The target is a cupin type-2 domain-containing protein from Bacillota.

Target sequence: MIKTMKGLRTIYYIPSMPPYYYMPMPFPQGQPMQWGSPNIDWRPGEMMPIPLRDYGANPFVVNMRAASRQNNNYRIAWWTGKHLQVTLMSINVGDDIGLEIHPDTDQFLYIEEGQGLVQMGPSKDNLNFVRNATVNSAIVVPAGTWHNVTNTGPTPLKLYTIYAPPHHPFGTVHATKAVAEEEEKGYGQ

Starting minibinder sequence: DDESDEERKKRVKKALKILDRAAKKYGLDTAEQRFKQLRLLVKAFVAQGGHLSEAMIDLLAKKRAQ

The two are predicted to dock like this:
Amino acid sequence: MIKTMKGLRTIYYIPSMPPYYYMPMPFPQGQPMQWGSPNIDWRPGEMMPIPLRDYGANPFVVNMRAASRQNNNYRIAWWTGKHLQVTLMSINVGDDIGLEIHPDTDQFLYIEEGQGLVQMGPSKDNLNFVRNATVNSAIVVPAGTWHNVTNTGPTPLKLYTIYAPPHHPFGTVHATKAVAEEEEKGYGQ
Amino acid sequence: DDESDEERKKRVKKALKILDRAAKKYGLDTAEQRFKQLRLLVKAFVAQGGHLSEAMIDLLAKKRAQ
Repeated sequence: MIKTMKGLRTIYYIPSMPPYYYMPMPFPQGQPMQWGSPNIDWRPGEMMPIPLRDYGANPFVVNMRAASRQNNNYRIAWWTGKHLQVTLMSINVGDDIGLEIHPDTDQFLYIEEGQGLVQMGPSKDNLNFVRNATVNSAIVVPAGTWHNVTNTGPTPLKLYTIYAPPHHPFGTVHATKAVAEEEEKGYGQ
Repeated sequence: DDESDEERKKRVKKALKILDRAAKKYGLDTAEQRFKQLRLLVKAFVAQGGHLSEAMIDLLAKKRAQ
């Protein structure tokens, strides 16, 4: 015989104009947010900014368009696991990612805002695969392929990337392209 | 896209003329390799149906001249 127990109900006090009545609290006071963290969207129409950091190899669900549009870093590691890494990127007007190659990593890029030109090829001097990319374009770069993406639009190019396997250190933040370039040169400089 | 091949070719020519003027304006024409690469980029983008304003071509030339 299973006794039906009275369910434990969370009762919230809704603040009202004094001298009004109380509804029971706490309104998620037992769930303090991390330092500076906002409450979850308890008011319609108001969205708090997504904290920009590497969420690591944890279960994660997020709106990637919102995250990509919010990001103003040249590159920031967004989710780093054992088998893949997600980054957010913002490419300034008139800039590019820069010609590069990843010998052991496939790369996926997805355009969330703006437009660009994609160049790929077997060598620096033979970028024979050339395509325009716009919002919702997917770009897949096989390992060992020279590639570049140039922002051809009048606004920052917002995109996210997936490296498989991971390419950048956990928690990488490149506030500017110059920082990213210095890190690449400064491999033990 | 409804643009004819002939209309596309005209847009390519116009974009390259704008780029050539901007390159001279910023001294990019003396940086032969950088100018060549930017010219190929602009040509390819427009030839594939991309649209570049004169202001954007000017900005691209300016940034490459630096």

All structures and binding effects described here come from computer predictions, not measurements.

On the binder's second helix, Leu41 rests against the target's Leu117 and Thr150, and Phe45 against its Leu117, Asn132 and Thr152. Should we expect L41V/F45T to boost binding?

Result: Yes, a boost is predicted, and both changes are kept. Val41 retains the leucine's partners. Thr45 keeps Thr152 and a backbone hydrogen bond to Asn132, while binder Ala44 now reaches Leu117. Smaller side chains may seat the helix better on the target's strands, though neither change is tested alone.

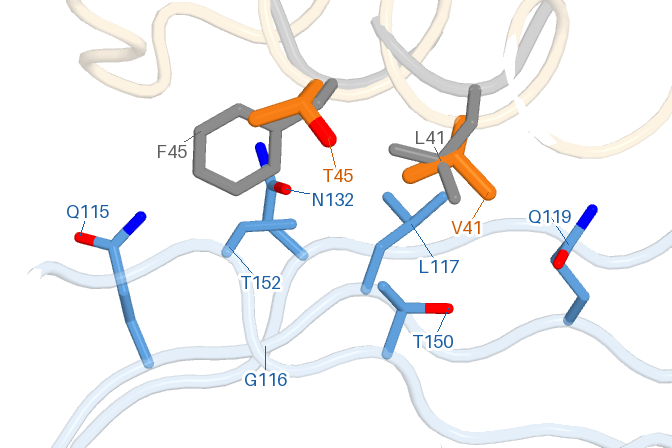
L41V/F45T near target Leu117, Asn132, Thr150 and Thr152, with old side chains gray, new ones orange and target residues blue. Throughout, dashed lines are the polar contacts of just the one model drawn; the text goes by what most predictions agree on, which may be fewer bonds.

Binder Leu40 grazes the target's Gln119. On the third helix, Leu59 touches target Val93, and Lys63 forms a salt bridge with target Asp95. What does L40R/L59A/K63F do to affinity?

Result: Predicted affinity falls sharply. Phe63 lies along the target loop from Asn92 to Asp95, but neither Arg40 nor Ala59 holds a contact. The extra aromatic surface probably cannot replace the lost charge pair and hydrophobic packing.

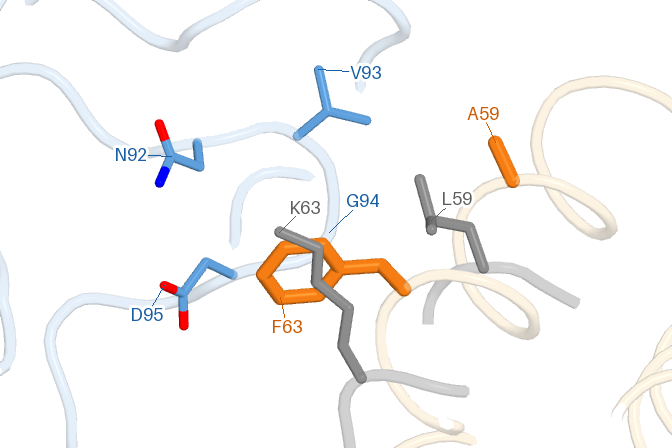
L59A and K63F beside target Asn92, Val93, Gly94 and Asp95.

Binder Val41 sits against the target's Leu117 and Thr150, while His51, in a binder loop, brushes target Gln115 and Thr152. Would V41A/H51L help or hurt the interaction?

Result: It is predicted to hurt badly, leaving no reliable binding arrangement. Alanine may be too small to fill valine's place, but the histidine change could also be responsible.

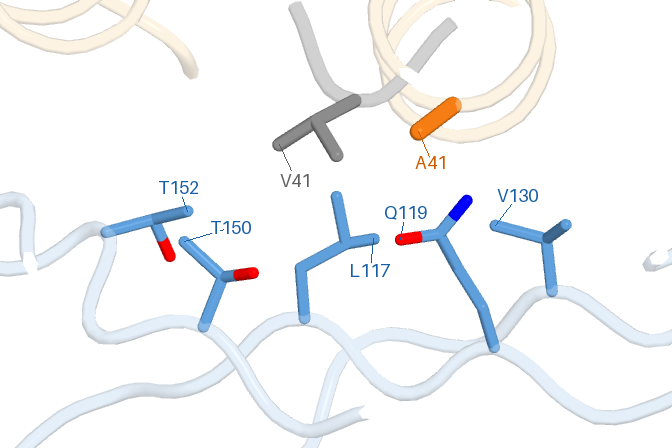
V41A near target Leu117 and Thr150.

Met56, on the binder's third helix, contacts the target's Val93 and Thr152. Should we expect M56R to strengthen binding?

Result: No, the prediction is a decline. Arg56 moves to target Gly153 and Pro154, hydrogen-bonding to the Gly153 backbone. Binder Arg64 trades its bond to target Gly94 for Asp96 and Thr150, and Lys63 loses its salt bridge. In this setting, the rearrangement seems to cost more than it returns.

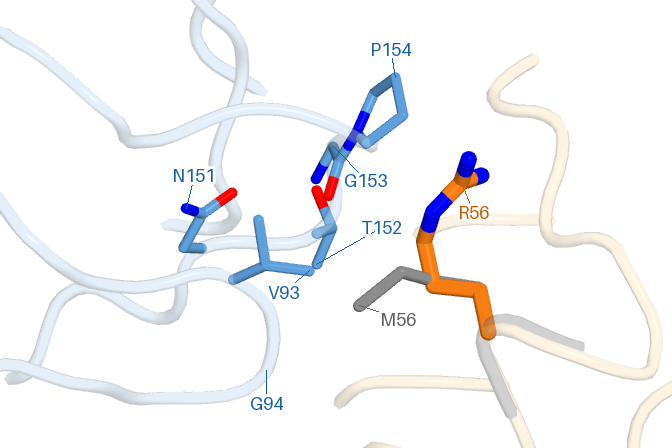
M56R among target Val93, Thr152, Gly153 and Pro154.

Binder Leu40 skims the target's Gln119, Lys63 pairs with its Asp95, and Arg64 hydrogen-bonds to its Gly94 backbone. How does L40M/K63R/R64K affect affinity?

Result: It lowers the computed affinity. Met40 remains marginal, Arg63 touches Gly94 without the salt bridge, and Lys64 only brushes target Asp96. The charges are preserved, so the different reach and shape of lysine and arginine may matter here.

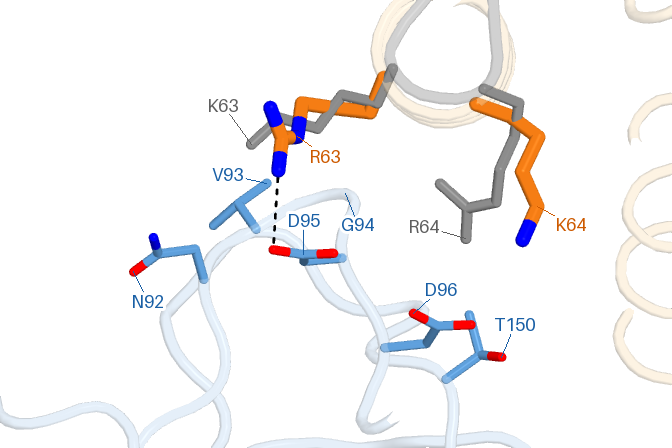
K63R and R64K beside target Gly94, Asp95 and Asp96.

Lys13, on the binder's first helix, has no lasting target contact. Binder Gln33 lightly touches target Asp125, and Met56 meets target Val93 and Thr152. Would K13E/Q33L/M56R help or hurt?

Result: The modelled interaction suffers greatly, and the binder cannot be placed with confidence. M56R is already unfavorable on this background, and a leucine near an aspartate may add to the cost.

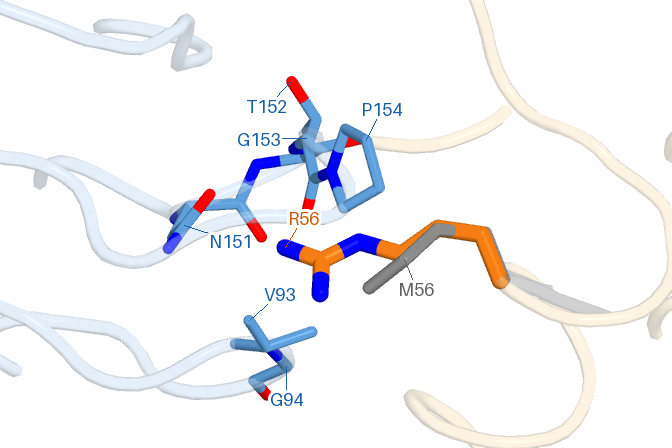
M56R near target Val93, Thr152 and Pro154, with the mutant laid onto the earlier design's pose.

Binder Met56 lies against the target's Val93 and Thr152, and Lys63 against its Gly94 and Asp95. Is M56F/K63G likely to boost binding?

Result: No, expect a steep decline, with no dependable predicted complex. Glycine removes the charge that pairs with Asp95 and tends to destabilize helices. A rigid ring may also fit poorly where flexible methionine sits.

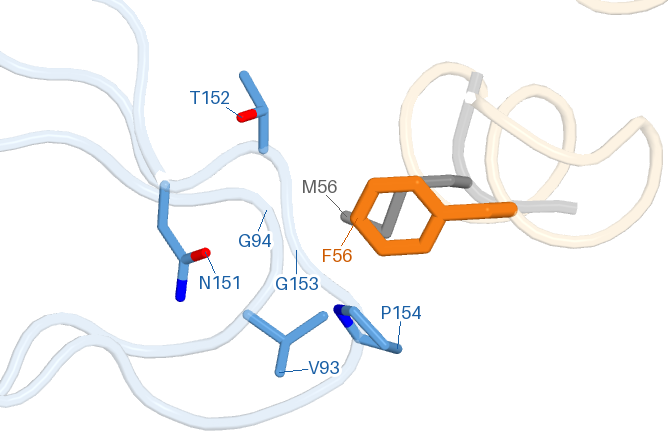
M56F near target Val93, Thr152 and Gly153.

Binder Gln48 hydrogen-bonds to the target backbone at Val130 and Asn132, and Arg64 does so at Gly94. Binder Met56 touches target Val93 and Thr152. What does Q48N/M56A/R64L do to affinity?

Result: Predicted affinity drops a long way, and the binding position becomes uncertain. Asparagine may fall short of the backbone, alanine offers little packing, and leucine's side chain cannot hydrogen-bond. Any of these could contribute.

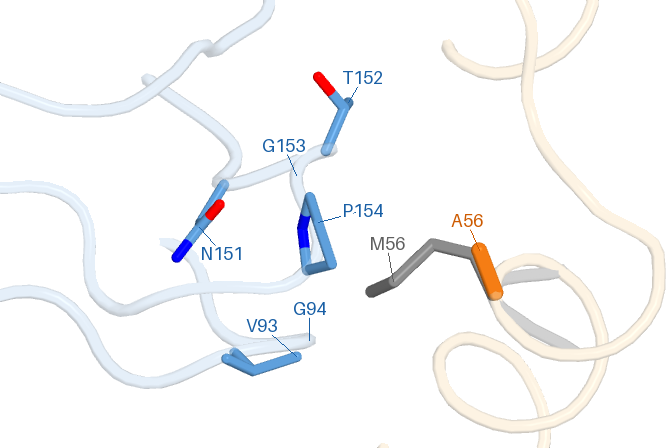
M56A near target Val93 and Thr152, with the mutant laid onto the earlier design's pose.

Binder Gln33 grazes the target's Asp125, the loop residue Leu52 rests on its Thr152, and Leu60 covers its Gly94. Would Q33L/L52Y/L60F help or hurt?

Result: It hurts severely in the prediction, which finds no convincing fit. The aromatic rings may crowd places that suit leucine, although Q33L could share the blame.

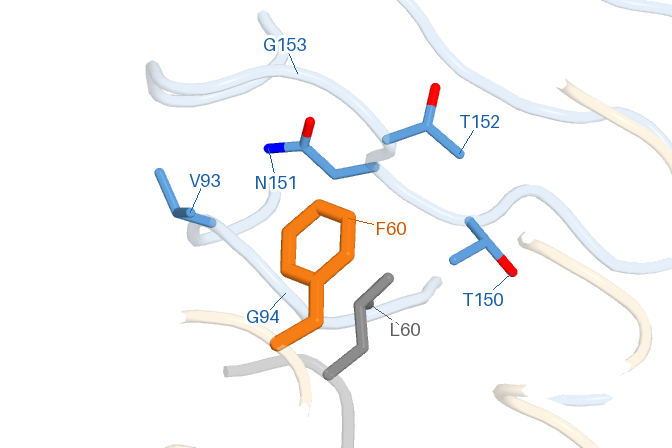
L60F near target Val93, Gly94 and Thr152.

Binder Leu40 makes only glancing contact with the target's Gln119. Should we expect L40Q to improve binding?

Result: No, predicted binding stays about the same, and the change is not kept. Gln40 finds no lasting partner, suggesting that this position contributes little in the present arrangement.

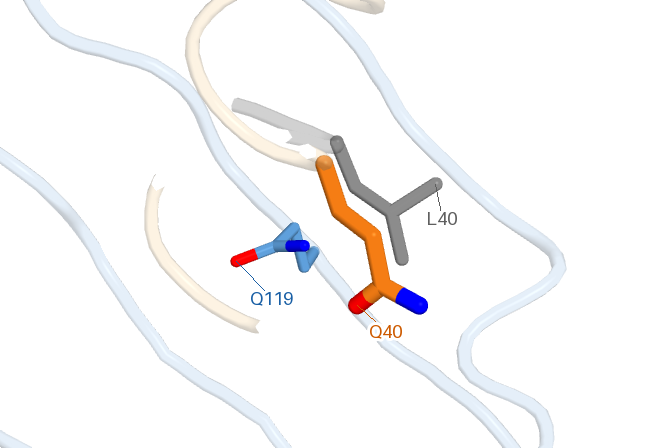
L40Q beside target Gln119.

Binder Leu40 is at the fringe of the target's Gln119, Ala44 touches its Leu117, and Leu59 its Val93. What does L40W/A44R/L59Y do to affinity?

Result: It greatly lowers predicted affinity, and no trustworthy complex emerges. Every replacement is bulkier. Crowding is a plausible cause, particularly where a long, charged arginine replaces alanine against a hydrophobic residue.

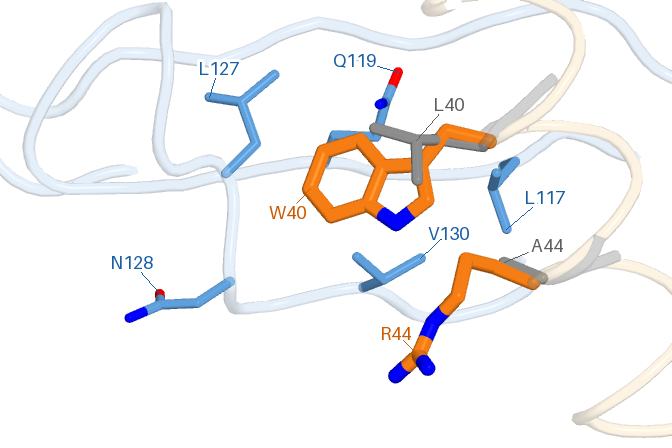
L40W and A44R near target Leu117, Gln119, Leu127 and Val130.

Lys14, on the binder's first helix, makes no sustained contact with the target. Would K14E help or hurt?

Result: It is predicted to help, and joins L41V/F45T in the best design so far. Glu14 does not engage the target either, so contacts cannot explain the gain. A negative charge might ease repulsion within this lysine-rich helix.

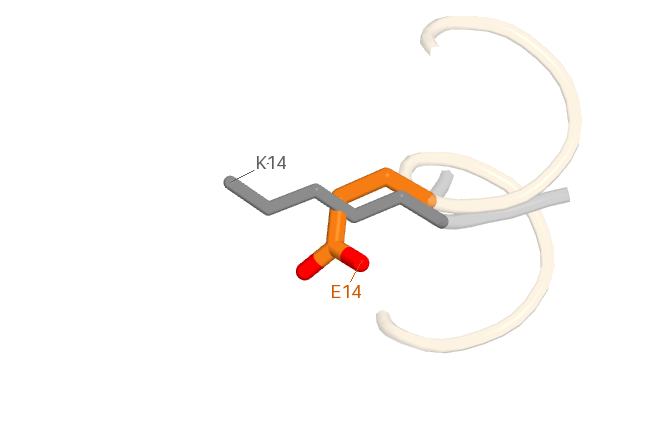
K14E, with no target residue close enough to be drawn.

In the best design so far, binder Lys13 and Leu40 have no stable target contacts, while Met56 touches the target's Val93, Thr152 and Gly153. Should we expect K13E/L40Q/M56R to boost binding?

Result: Yes, a boost is predicted, and all three changes are kept. Gln40 now hydrogen-bonds to target Gln119 and the Leu127 backbone, and touches Val130. Arg56 lies against target Gly153 and Pro154, while Glu13 makes no contact.

Elsewhere, binder Gln33 engages target Lys124 and Asp125, and binder Gln37 bonds through its backbone to Gln119. Binder Ala44, Thr45 and Gln48 give up interactions with target Leu117, Asn132 and Val130, respectively. The new polar network may outweigh those losses. Before K14E, L40Q alone is neutral and M56R alone unfavorable, so their value apparently depends on the surrounding sequence.

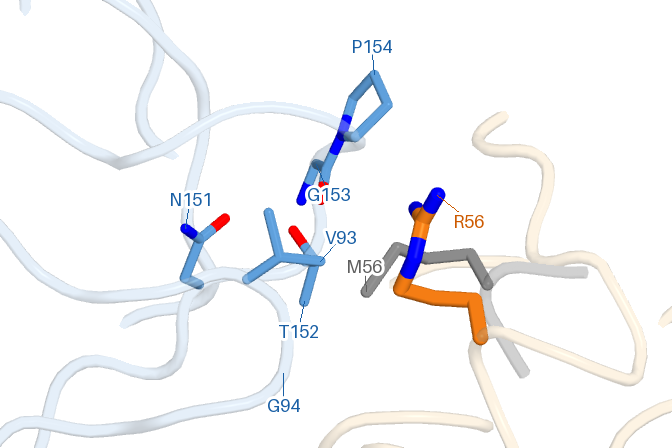
M56R near target Val93, Gly153 and Pro154.

Binder Lys9 and Lys10, on the first helix, and Ala47, on the second, have no persistent target contacts. What does K9A/K10A/A47G do to affinity?

Result: Nothing meaningful; predicted affinity holds steady, and the changes are not kept. The new residues also stay clear of the target. Removing positive charge from the first helix is evidently no guarantee of a gain.

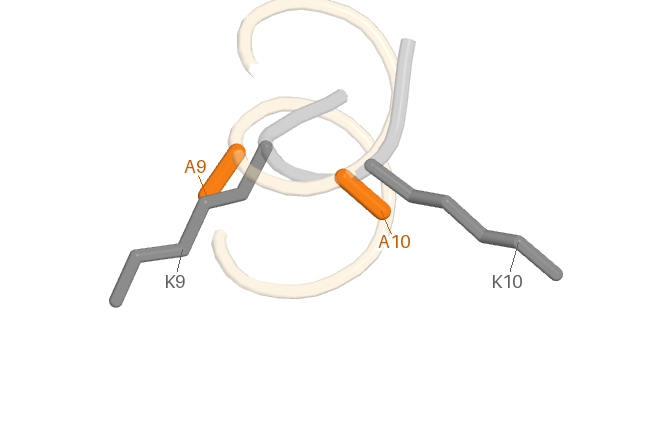
K9A and K10A, with no target residue close enough to be drawn.

Binder Lys36 brushes the target's Asp125, and Lys63 forms its salt bridge with target Asp95. Would K36Y/K63G help or hurt?

Result: It is predicted to hurt greatly, with no well-defined placement of the binder. Both changes remove a positive charge near an aspartate. Every mutant replacing Lys63 fares worse, which suggests that it matters, although it is never changed alone.

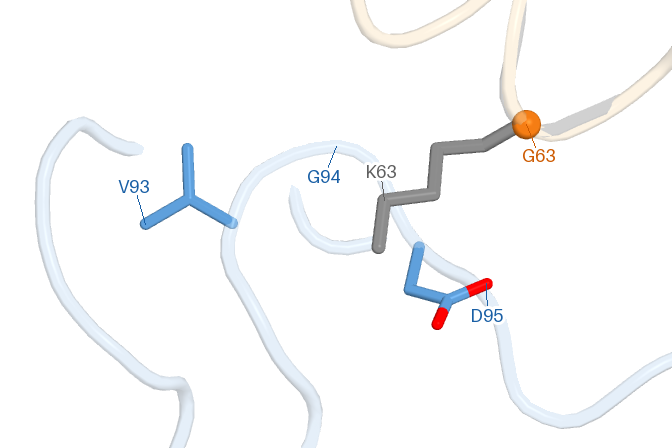
K63G beside target Val93, Gly94 and Asp95, with the mutant laid onto the earlier design's pose.

Binder Gln48 hydrogen-bonds to the backbone of the target's Asn132. Is Q48R likely to strengthen binding?

Result: No, a large decline is predicted. Arg48 bonds to Asn132 and touches target Thr152, but the binder shifts. Its Arg34 and Arg56 gain salt bridges to target Asp125 and Asp95, while Gln33 loses Lys124 and Asp125, and Gln40 loses its bond to Leu127. Accommodating the longer side chain appears to disrupt a more valuable network.

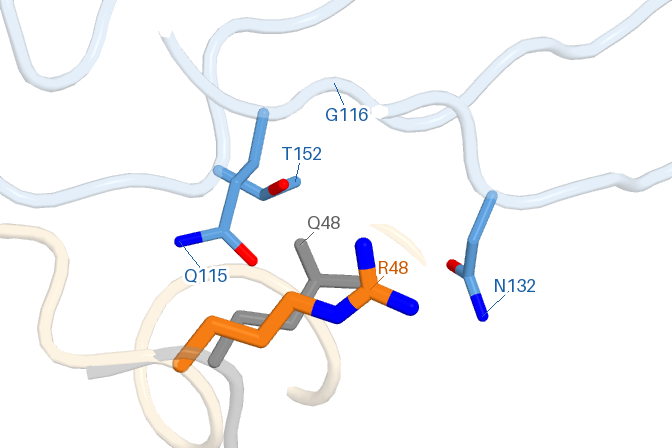
Q48R near target Asn132 and Thr152, with the old binder laid onto the new pose.

Binder Ala44 now only skims the target's Leu117 and Val130. What does A44Q do to affinity?

Result: It lowers predicted affinity. Gln44 presses against both residues and hydrogen-bonds to target Gln119, yet the binder moves. Despite added contacts at binder positions 45, 48 and 56, Gln33 loses target Lys124 and Asp125, and Gln37 loses Gln119. A small residue here probably lets that end of the helix stay engaged.

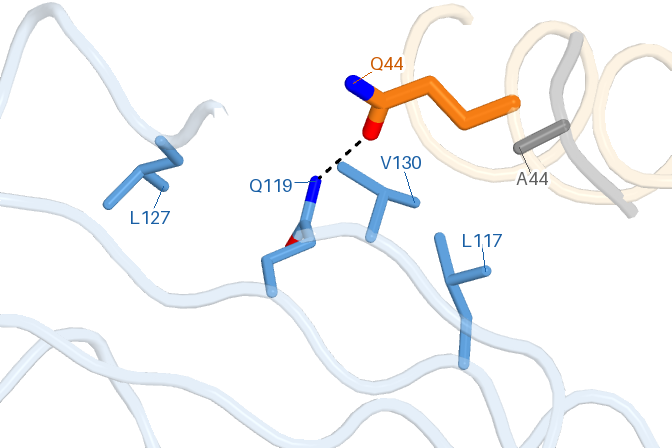
A44Q among target Leu117, Gln119, Leu127 and Val130.

Binder Arg56 lies against the target's Gly153 and Pro154, and Leu59 against its Val93 and Gly94. Would R56K/L59V help or hurt?

Result: It hurts heavily in the prediction, leaving no credible binding arrangement. Lysine lacks arginine's broad, flat tip, and valine is shorter than leucine and less suited to a helix. Either could loosen the hold on these loops.

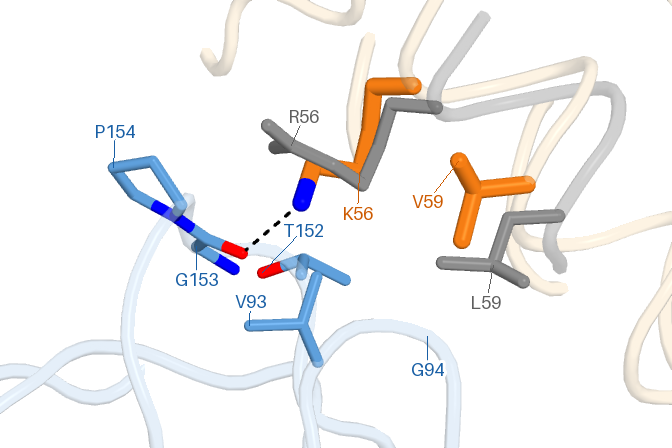
R56K and L59V near target Val93, Gly94, Gly153 and Pro154.

The best design overall carries K13E/K14E/L40Q/L41V/F45T/M56R. Its interface is modelled with confidence, and it is predicted to bind far better than the starting design.

Final sequence: DDESDEERKKRVEEALKILDRAAKKYGLDTAEQRFKQLRQVVKATVAQGGHLSEARIDLLAKKRAQ

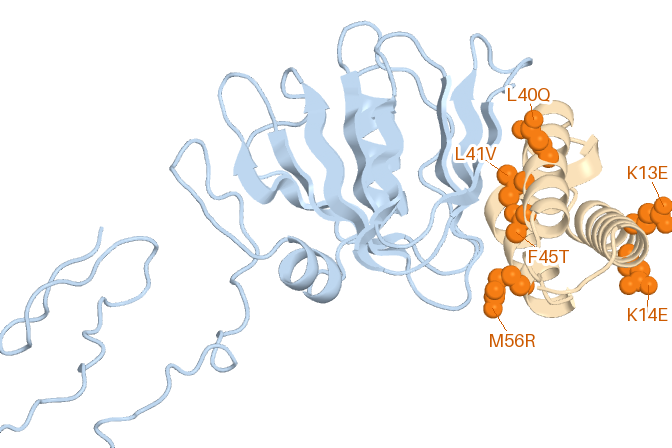
The whole final complex, with the target pale blue, the binder pale orange and side chains that differ from the start as orange spheres.

What, then, does this target want? Along its strands, the predictions favor compact binder side chains: Val41 against target Leu117, Gln119 and Thr150, with Ala44 and Thr45 nearby. Around these they favor glutamines, with binder Gln33, Gln37 and Gln40 engaging target Gln119, Lys124, Asp125 and Leu127, and Gln48 bonding to the Asn132 backbone.

At the target's loops, they favor binder leucines at 52, 59 and 60 to cover Thr152, Val93 and Gly94. Binder Lys63 and Arg64 supply positive charges for target Asp95 and Asp96. Arg56 suits target Gly153 and Pro154, but only alongside the other retained changes. Away from the interface, glutamate is favored at binder position 14.

The predictions argue against longer side chains at binder positions 44 and 48, where new contacts come at the expense of existing ones. Less certainly, since these changes come in groups, they discourage replacing Lys63 or Arg64, shrinking Val41 or Leu59, and adding aromatic bulk against the target's loops.